Researcher: The target is a DUF6527 family protein from an unclassified Paenibacillus: MILHPIEWSAGEKAWRFFCPGCKQFHPIVEGQWQFNGDMERPTFSPSLLVGAGTNEVCHSFIVDGKIQYLSDCFHELAGSTVDMPHSERKGMK

The starting binder is this nanobody: DVQLQASGGGSVQAGGSLRLSCVASQNISRFDSMGWYRQVPGSQRERVALINVDGTKYAGSVEGRFTISRDNAKNSIYLQMNNLKPEDSAVYYCRAQLFPEYWGQGTQVTVSS

In silico complex, binder last:
């Protein structure tokens, strides 16, 4: 799966995707981001900013199933564009 | 709204141990990840430890000395800090990542040489 559902108590839909730059999942909540509804080629708008105020900023656009990293990302993929990876959901124990 | 309360900080001698606790106001199984960050004056917060569905991840400077753990029944995460060094002195914040993120108020850790 590219997008994995997250339960959300406020009735909003939430998703997580694997970020190969951060090597971890990032959440996105519908309602604050506009989603095109395409589970195979997701587009979310506006941009996604994770880790603001830390030394591990990840800033990207999610367009047509791709992650477009801005140059202010802390990781090696800064400024590049990659396909959103398929990943398996792993349960926490 | 999500509230996080961190506690367990204090002053210890180098080589000592402390255990930090962070209690969430909601069920923590709903968060995508939780973790501990630390900050010294004049710097940005840096990640110390992370726990999520994929397991745990540590900053290189604390690996082997610090252990993050999770107790869903108590809506809590913990940071066991062993063999503390003066470089570990900072304000420690807990964080919950769901949307976009929630932070605790921080707890001071001071390690004397």
């Amino acid at each position: 799966m590219i997008l994995h559902p997250i339960e959300w108590s406020a009735g909003e839909k939430a998703w997580r995707f694997f970020c190969p730059g951060c090597k971890q999942f990032h959440p996105i909540v519908e309602g604050q981001w506009q989603f095109n509804g395409d589970m195979e080629r997701p587009t979310f708008s506006p941009s996604l900013l994770v880790g603001a105020g830390t030394n591990e900023v990840c800033h990207s656009f999610i367009v047509d199933g791709k992650i477009q990293y801005l140059s202010d990302c802390f990781h090696e993929l800064a400024g590049s564009t990659v396909d959103m990876p398929h990943s398996e959901r792993k349960g926490m124990k | 709204d999500v509230q996080l309360q961190a506690s367990g900080g204090g002053s210890v001698q180098a080589g000592g141990s402390l255990r930090l606790s962070c209690v969430a106001s909601q069920n923590i199984s709903r968060f995508d990840s939780m973790g501990w960050y630390r900050q010294v004056p004049g710097s940005q917060r840096e990640r110390v430890a992370l726990i999520n569905v994929d397991g745990t991840k540590y900053a290189g400077s604390v690996e082997g000395r610090f252990t993050i753990s999770r107790d869903n029944a108590k809506n809590s995460i913990y940071l066991q800090m062993n063999n503390l060094k003066p470089e570990d002195s900072a304000v420690y914040y807990c964080r919950a990542q769901l949307f976009p993120e929630y932070w605790g108020q921080g707890t001071q850790v001071t390690v004397s040489s």

Numbering is sequential along each chain, with no antibody scheme. Where is the site?

Modeller: It spans target strands bearing Arg16, Phe25, Pro27 and Val50, and loops around Trp8, Glu56 and Met92. All structures and outcomes here are computed, not measured. The starting nanobody, our first baseline, has no reliable pose.

Researcher: Any binding penalty from Leu98→Ser/Tyr102→Lys in CDR3?

Modeller: None predicted, and no bonus either. Ser98 only grazes target Trp8, and Lys102 finds no lasting partner. The baseline stays.

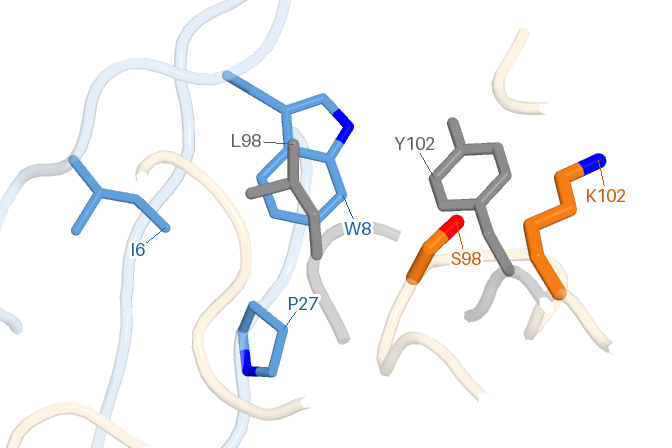
Leu98→Ser/Tyr102→Lys near target Ile6, Trp8 and Pro27, with old side chains gray, new ones orange and target residues blue. These views use one predicted model apiece and draw its polar contacts as dashes; the text follows the consensus of the predictions, so the two can differ.

Researcher: Does Asp32→Arg/Lys57→Asn/Phe99→Leu, one change per CDR, outperform the baseline?

Modeller: No, it is predicted to underperform and is dropped. Neither design docks convincingly, so contacts cannot say why.

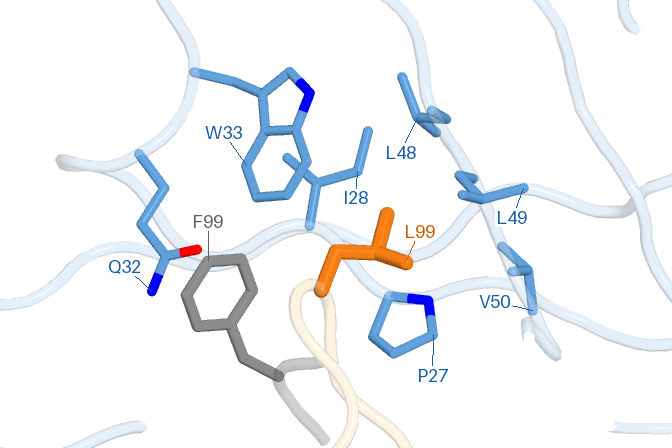
Phe99→Leu with target Pro27, Leu49 and Val50.

Researcher: Would binding be better or worse after Leu50→Ile/Ile51→Leu/Glu101→Asp?

Modeller: Worse, by prediction. These conservative CDR2 and CDR3 changes leave the pose uncertain and the loss unexplained. None is kept.

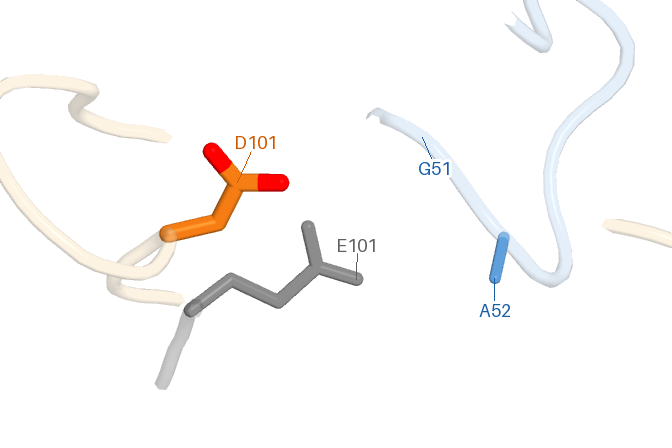
Glu101→Asp with target Gly51 and Ala52.

Researcher: Any penalty from Asp54→Thr/Pro100→Arg?

Modeller: None; it's a large predicted bonus, and this becomes the baseline. A defined pose appears, with CDR2's Thr54 against target Lys23 and CDR3's Arg100 in a salt bridge with target Glu12. Threonine offers a methyl group for packing, while replacing proline adds charge and may free the loop. Either change could be responsible.

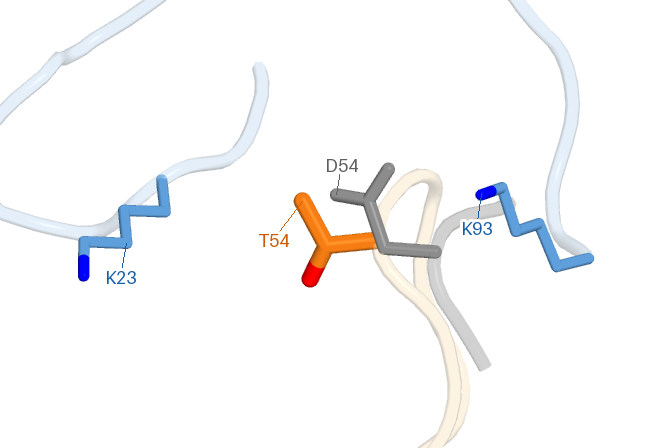
Asp54→Thr near target Lys23 and Lys93, with the old binder laid onto the new pose.

Researcher: Does the CDR2 mutant Ile51→Ser/Val53→Ile outperform that baseline?

Modeller: No, its modelled binding is weaker, so it is set aside. Ile51 rests against target Met92, which the small, polar serine hardly reaches. Ile53 keeps valine's contact with target Phe25 but loses Gly91. Binder Thr54 gains contacts, yet Asn52 loses its backbone hydrogen bond to target Lys93, suggesting a looser hold on that loop.

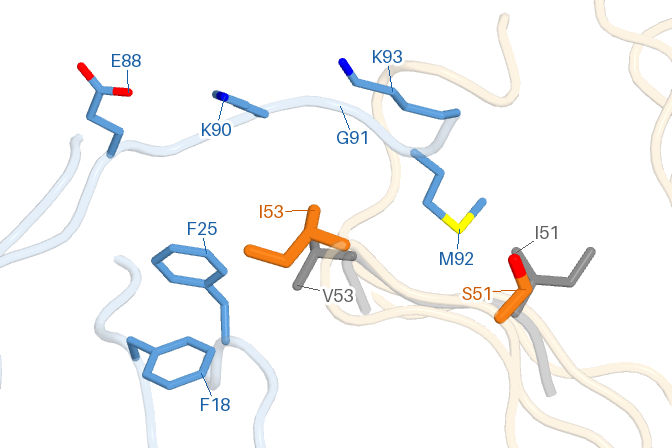
Ile51→Ser/Val53→Ile with target Phe25, Gly91 and Met92.

Researcher: Better or worse after Gln97→Leu/Phe99→Pro/Glu101→Asp in CDR3?

Modeller: Far worse in the prediction; the baseline holds. Position 97 still meets target Pro27, but Pro99 loses target Ile6 while picking up Pro27. The shorter Asp101 keeps the hydrogen bond to target Gly51 but no longer reaches Val50. Binder Met34 and Thr54 lose packing too, so proline may be distorting the fit.

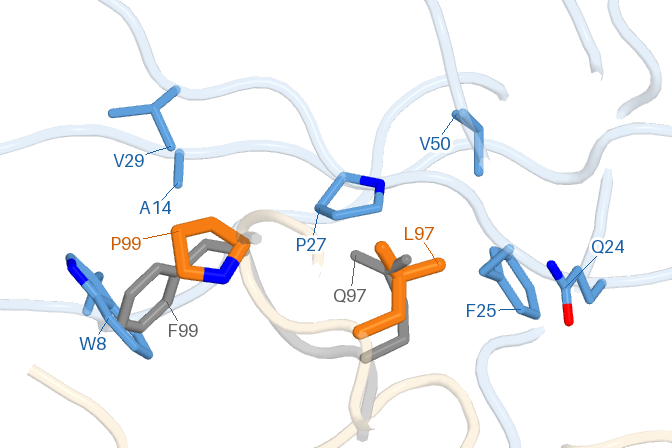
Gln97→Leu/Phe99→Pro with target Trp8, Pro27 and Val29.

Researcher: Is there a cost to Val53→Asn/Thr54→Gln?

Modeller: Yes, a large predicted penalty, so both are discarded. Val53 lies against target Phe25 and Gly91, and Thr54 against Lys23, whereas the mutant has no settled pose. Polar amides may be poor substitutes for these compact, branched side chains.

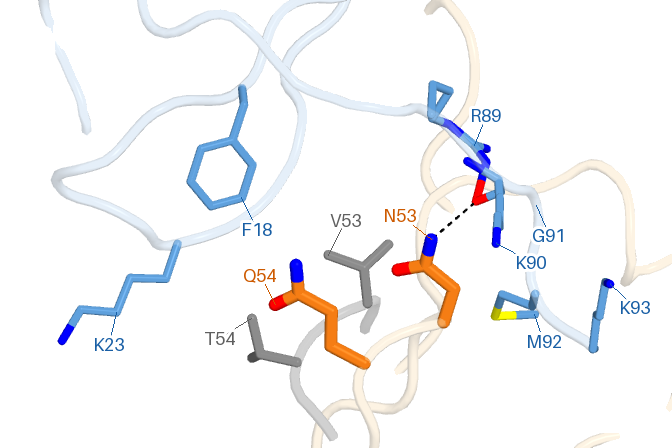
Val53→Asn/Thr54→Gln with target Phe18, Lys23 and Gly91.

Researcher: Does Asp32→Ile/Arg100→Tyr beat the baseline?

Modeller: No, it is expected to bind far worse and is dropped. Asp32 in CDR1 pairs with target Arg16 and Arg89, and Arg100 with target Glu12. Neutral replacements cannot form those salt bridges, which may be why the pose becomes unreliable.

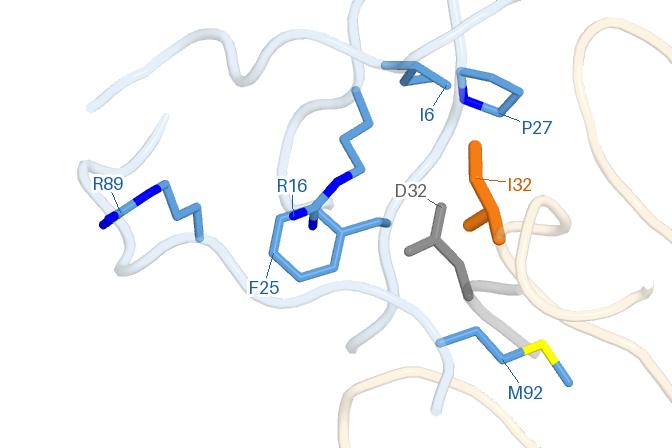
Asp32→Ile with target Arg16, Phe25 and Arg89.

Researcher: Would it bind better or worse with Thr54→Asn/Arg95→Ala?

Modeller: Far worse, as modelled, so the baseline stands. Thr54 leans on target Lys23, while CDR3's Arg95 only brushes target Val50; the mutant has no dependable placement. Lost threonine packing could matter, or arginine might support the binder's own loop.

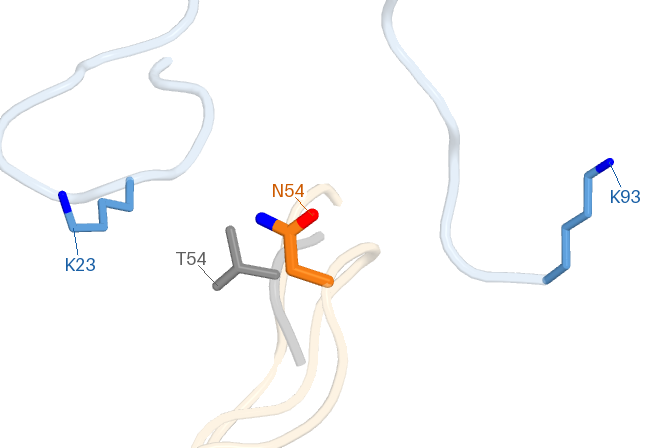
Thr54→Asn with target Lys23 and Lys93.

Researcher: Any penalty from Asn52→Gln/Gln97→Leu?

Modeller: None; it's a predicted bonus, and both join the baseline. In CDR2, Gln52 loses asparagine's hydrogen bond to target Gln24 but keeps the packing there and the backbone bond to Lys93. Leu97 still meets target Pro27, whose nonpolar ring plausibly suits leucine. Binder Asp32 and Gln44 gain hydrogen bonds while Arg70 loses one, so the benefit may be distributed.

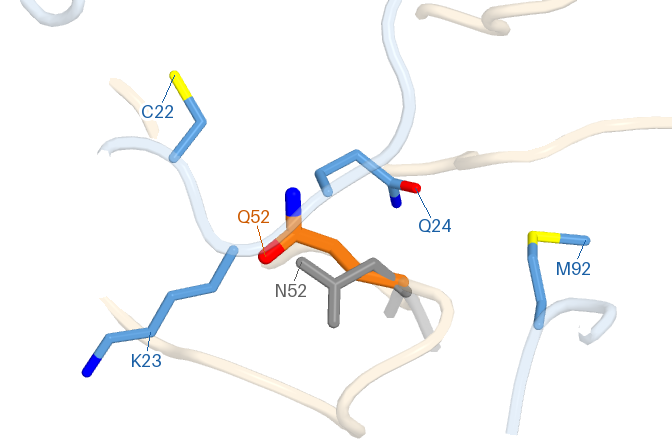
Asn52→Gln with target Lys23, Gln24 and Met92.

Researcher: Does Ile28→Trp/Leu98→Ile/Phe99→Ile outperform it?

Modeller: No, they are predicted to perform alike, so nothing carries forward. Both new isoleucines contact target Ile6 and add Trp8, though Phe99's contacts with Glu7 and Ala14 go. Trp28 in CDR1 loses a faint touch on target Met92. Gains around Trp8 may be offset by losses elsewhere, including the backbone bond to target Lys93.

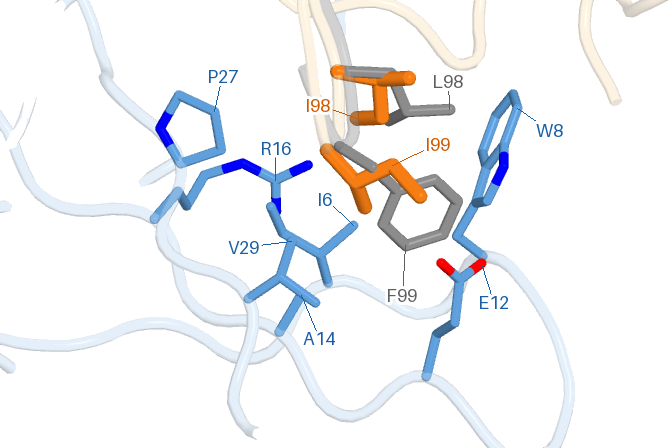
Leu98→Ile/Phe99→Ile with target Ile6, Trp8 and Ala14.

Researcher: Better or worse after Ile51→His/Leu98→Arg?

Modeller: Far worse computed binding, and neither is kept. Packing against target Met92 and Ile6 gives way to hydrogen bonds with the backbones of target Lys93 and Glu7. Such bonds compete with water and probably cannot repay the lost hydrophobic contact.

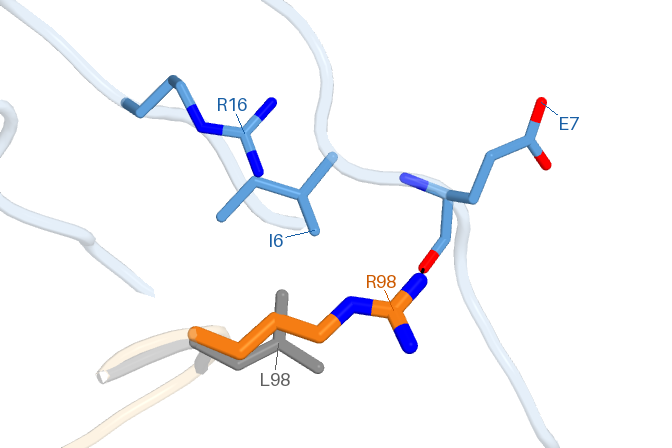
Leu98→Arg with target Ile6, Glu7 and Arg16.

Researcher: Does Ser29→Asp/Leu98→Phe/Phe99→Ile carry a penalty?

Modeller: No, a predicted bonus, making this the baseline. Phe98 adds target Trp8 to leucine's Ile6 contact. Ile99 keeps target Ile6 and trades Glu7 and Ala14 for Trp8 and Val29. Position 29 in CDR1 has no stable contact either way. Fuller coverage of this hydrophobic patch may outweigh contacts lost by binder Gln52 and Thr54, though no change is isolated.

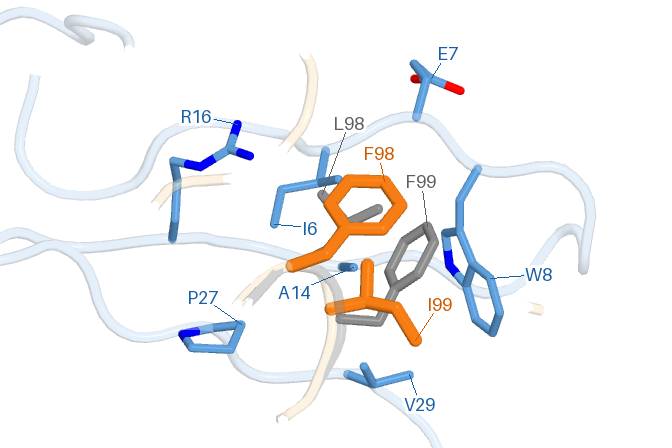
Leu98→Phe/Phe99→Ile with target Ile6, Trp8 and Val29.

Researcher: Does Arg30→Thr/Val53→Lys/Phe98→Leu outperform that?

Modeller: No, it falls far short in predicted binding and is dropped. Thr30 in CDR1 loses arginine's hydrogen bonds to target Glu7 and Arg16. Lys53 leaves target Gln24 and Phe25 for Met92 and Lys93, which binder Ile51 and Gln52 release. Leu98 retains both partners, so the other changes seem likelier causes.

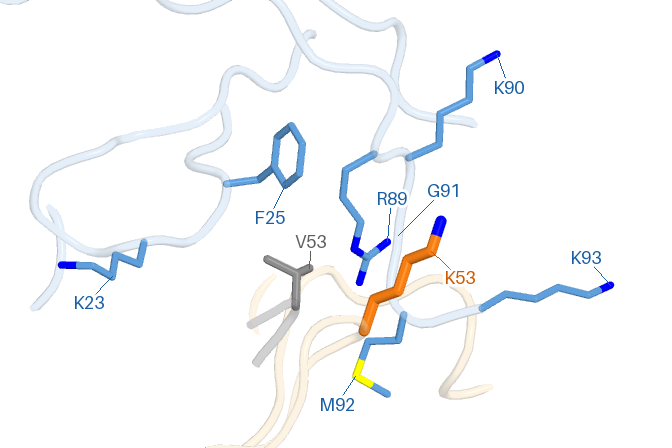
Val53→Lys with target Phe25, Gly91, Met92 and Lys93.

Researcher: Better or worse with Val53→Ser/Lys57→Gly/Phe98→Leu?

Modeller: Far worse, the prediction says; the baseline stays. Ser53 gives up valine's packing and merely skims target Met92, Gly57 loses the salt bridge to target Glu56, and Leu98 loses target Trp8. Binder Ile51 and Gln52 again let go, suggesting that Val53 helps seat CDR2.

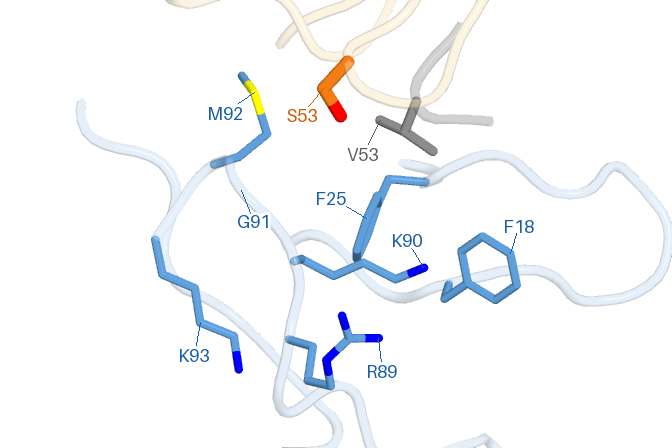
Val53→Ser with target Phe25, Gly91 and Met92.

Researcher: Any penalty from Leu97→Ser/Glu101→Lys?

Modeller: Yes, a large predicted one, so neither is adopted. Leu97 covers target Pro27, and Glu101 meets target Val50 and hydrogen-bonds to the Gly51 backbone. The mutant lacks a trustworthy pose, perhaps because serine offers little packing and lysine's side chain cannot accept that bond.

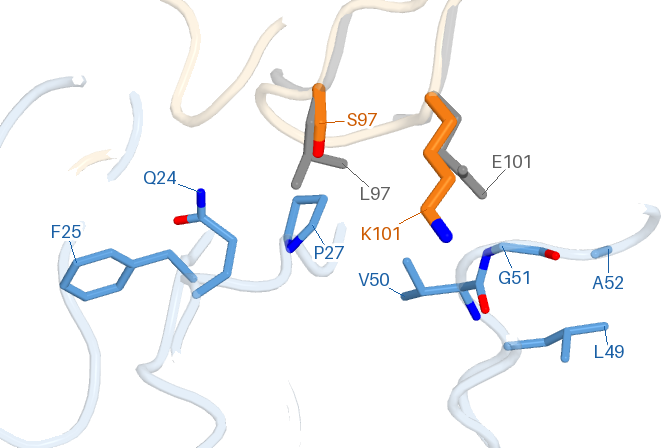
Leu97→Ser/Glu101→Lys laid onto the baseline's pose, near target Pro27, Val50 and Gly51.

Researcher: Which design is best overall?

Modeller: The one carrying Ser29→Asp/Asn52→Gln/Asp54→Thr/Gln97→Leu/Leu98→Phe/Phe99→Ile/Pro100→Arg. It has a confidently modelled interface and far better predicted binding than the start: DVQLQASGGGSVQAGGSLRLSCVASQNIDRFDSMGWYRQVPGSQRERVALIQVTGTKYAGSVEGRFTISRDNAKNSIYLQMNNLKPEDSAVYYCRALFIREYWGQGTQVTVSS

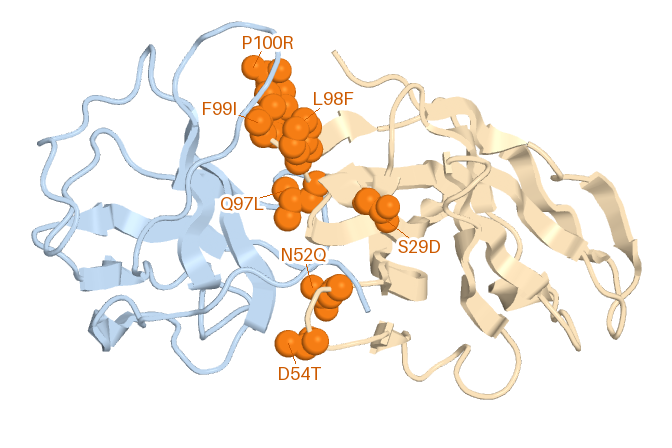
The final complex, with the target pale blue, the binder pale orange and side chains that differ from the start as orange spheres.

Researcher: What does this target want from a binder?

Modeller: The predictions favor a hydrophobic stretch in CDR3: Leu97 on target Pro27, with Phe98 and Ile99 over the target's Ile6, Trp8 and Val29 patch. In CDR2 they favor branched side chains: Ile51 on target Met92, Val53 on Phe25 and Gly91, and Thr54 on Lys23.

Polar contacts surround these. Binder Asp32 pairs with target Arg16 and Arg89, binder Arg47 and Lys57 pair with target Glu56, and binder Arg30 and Glu101 bond to the target backbone. Framework residues 44 to 47 hold the target loop around Asn55. Arg100 arrives with the large gain, but its salt bridge is not among the final contacts.

The predictions disfavor polar replacements at binder positions 51 and 53, amides at 54, losing the acid at 32, and shortening or reversing the one at 101. Each of those lessons is inferred from combined changes.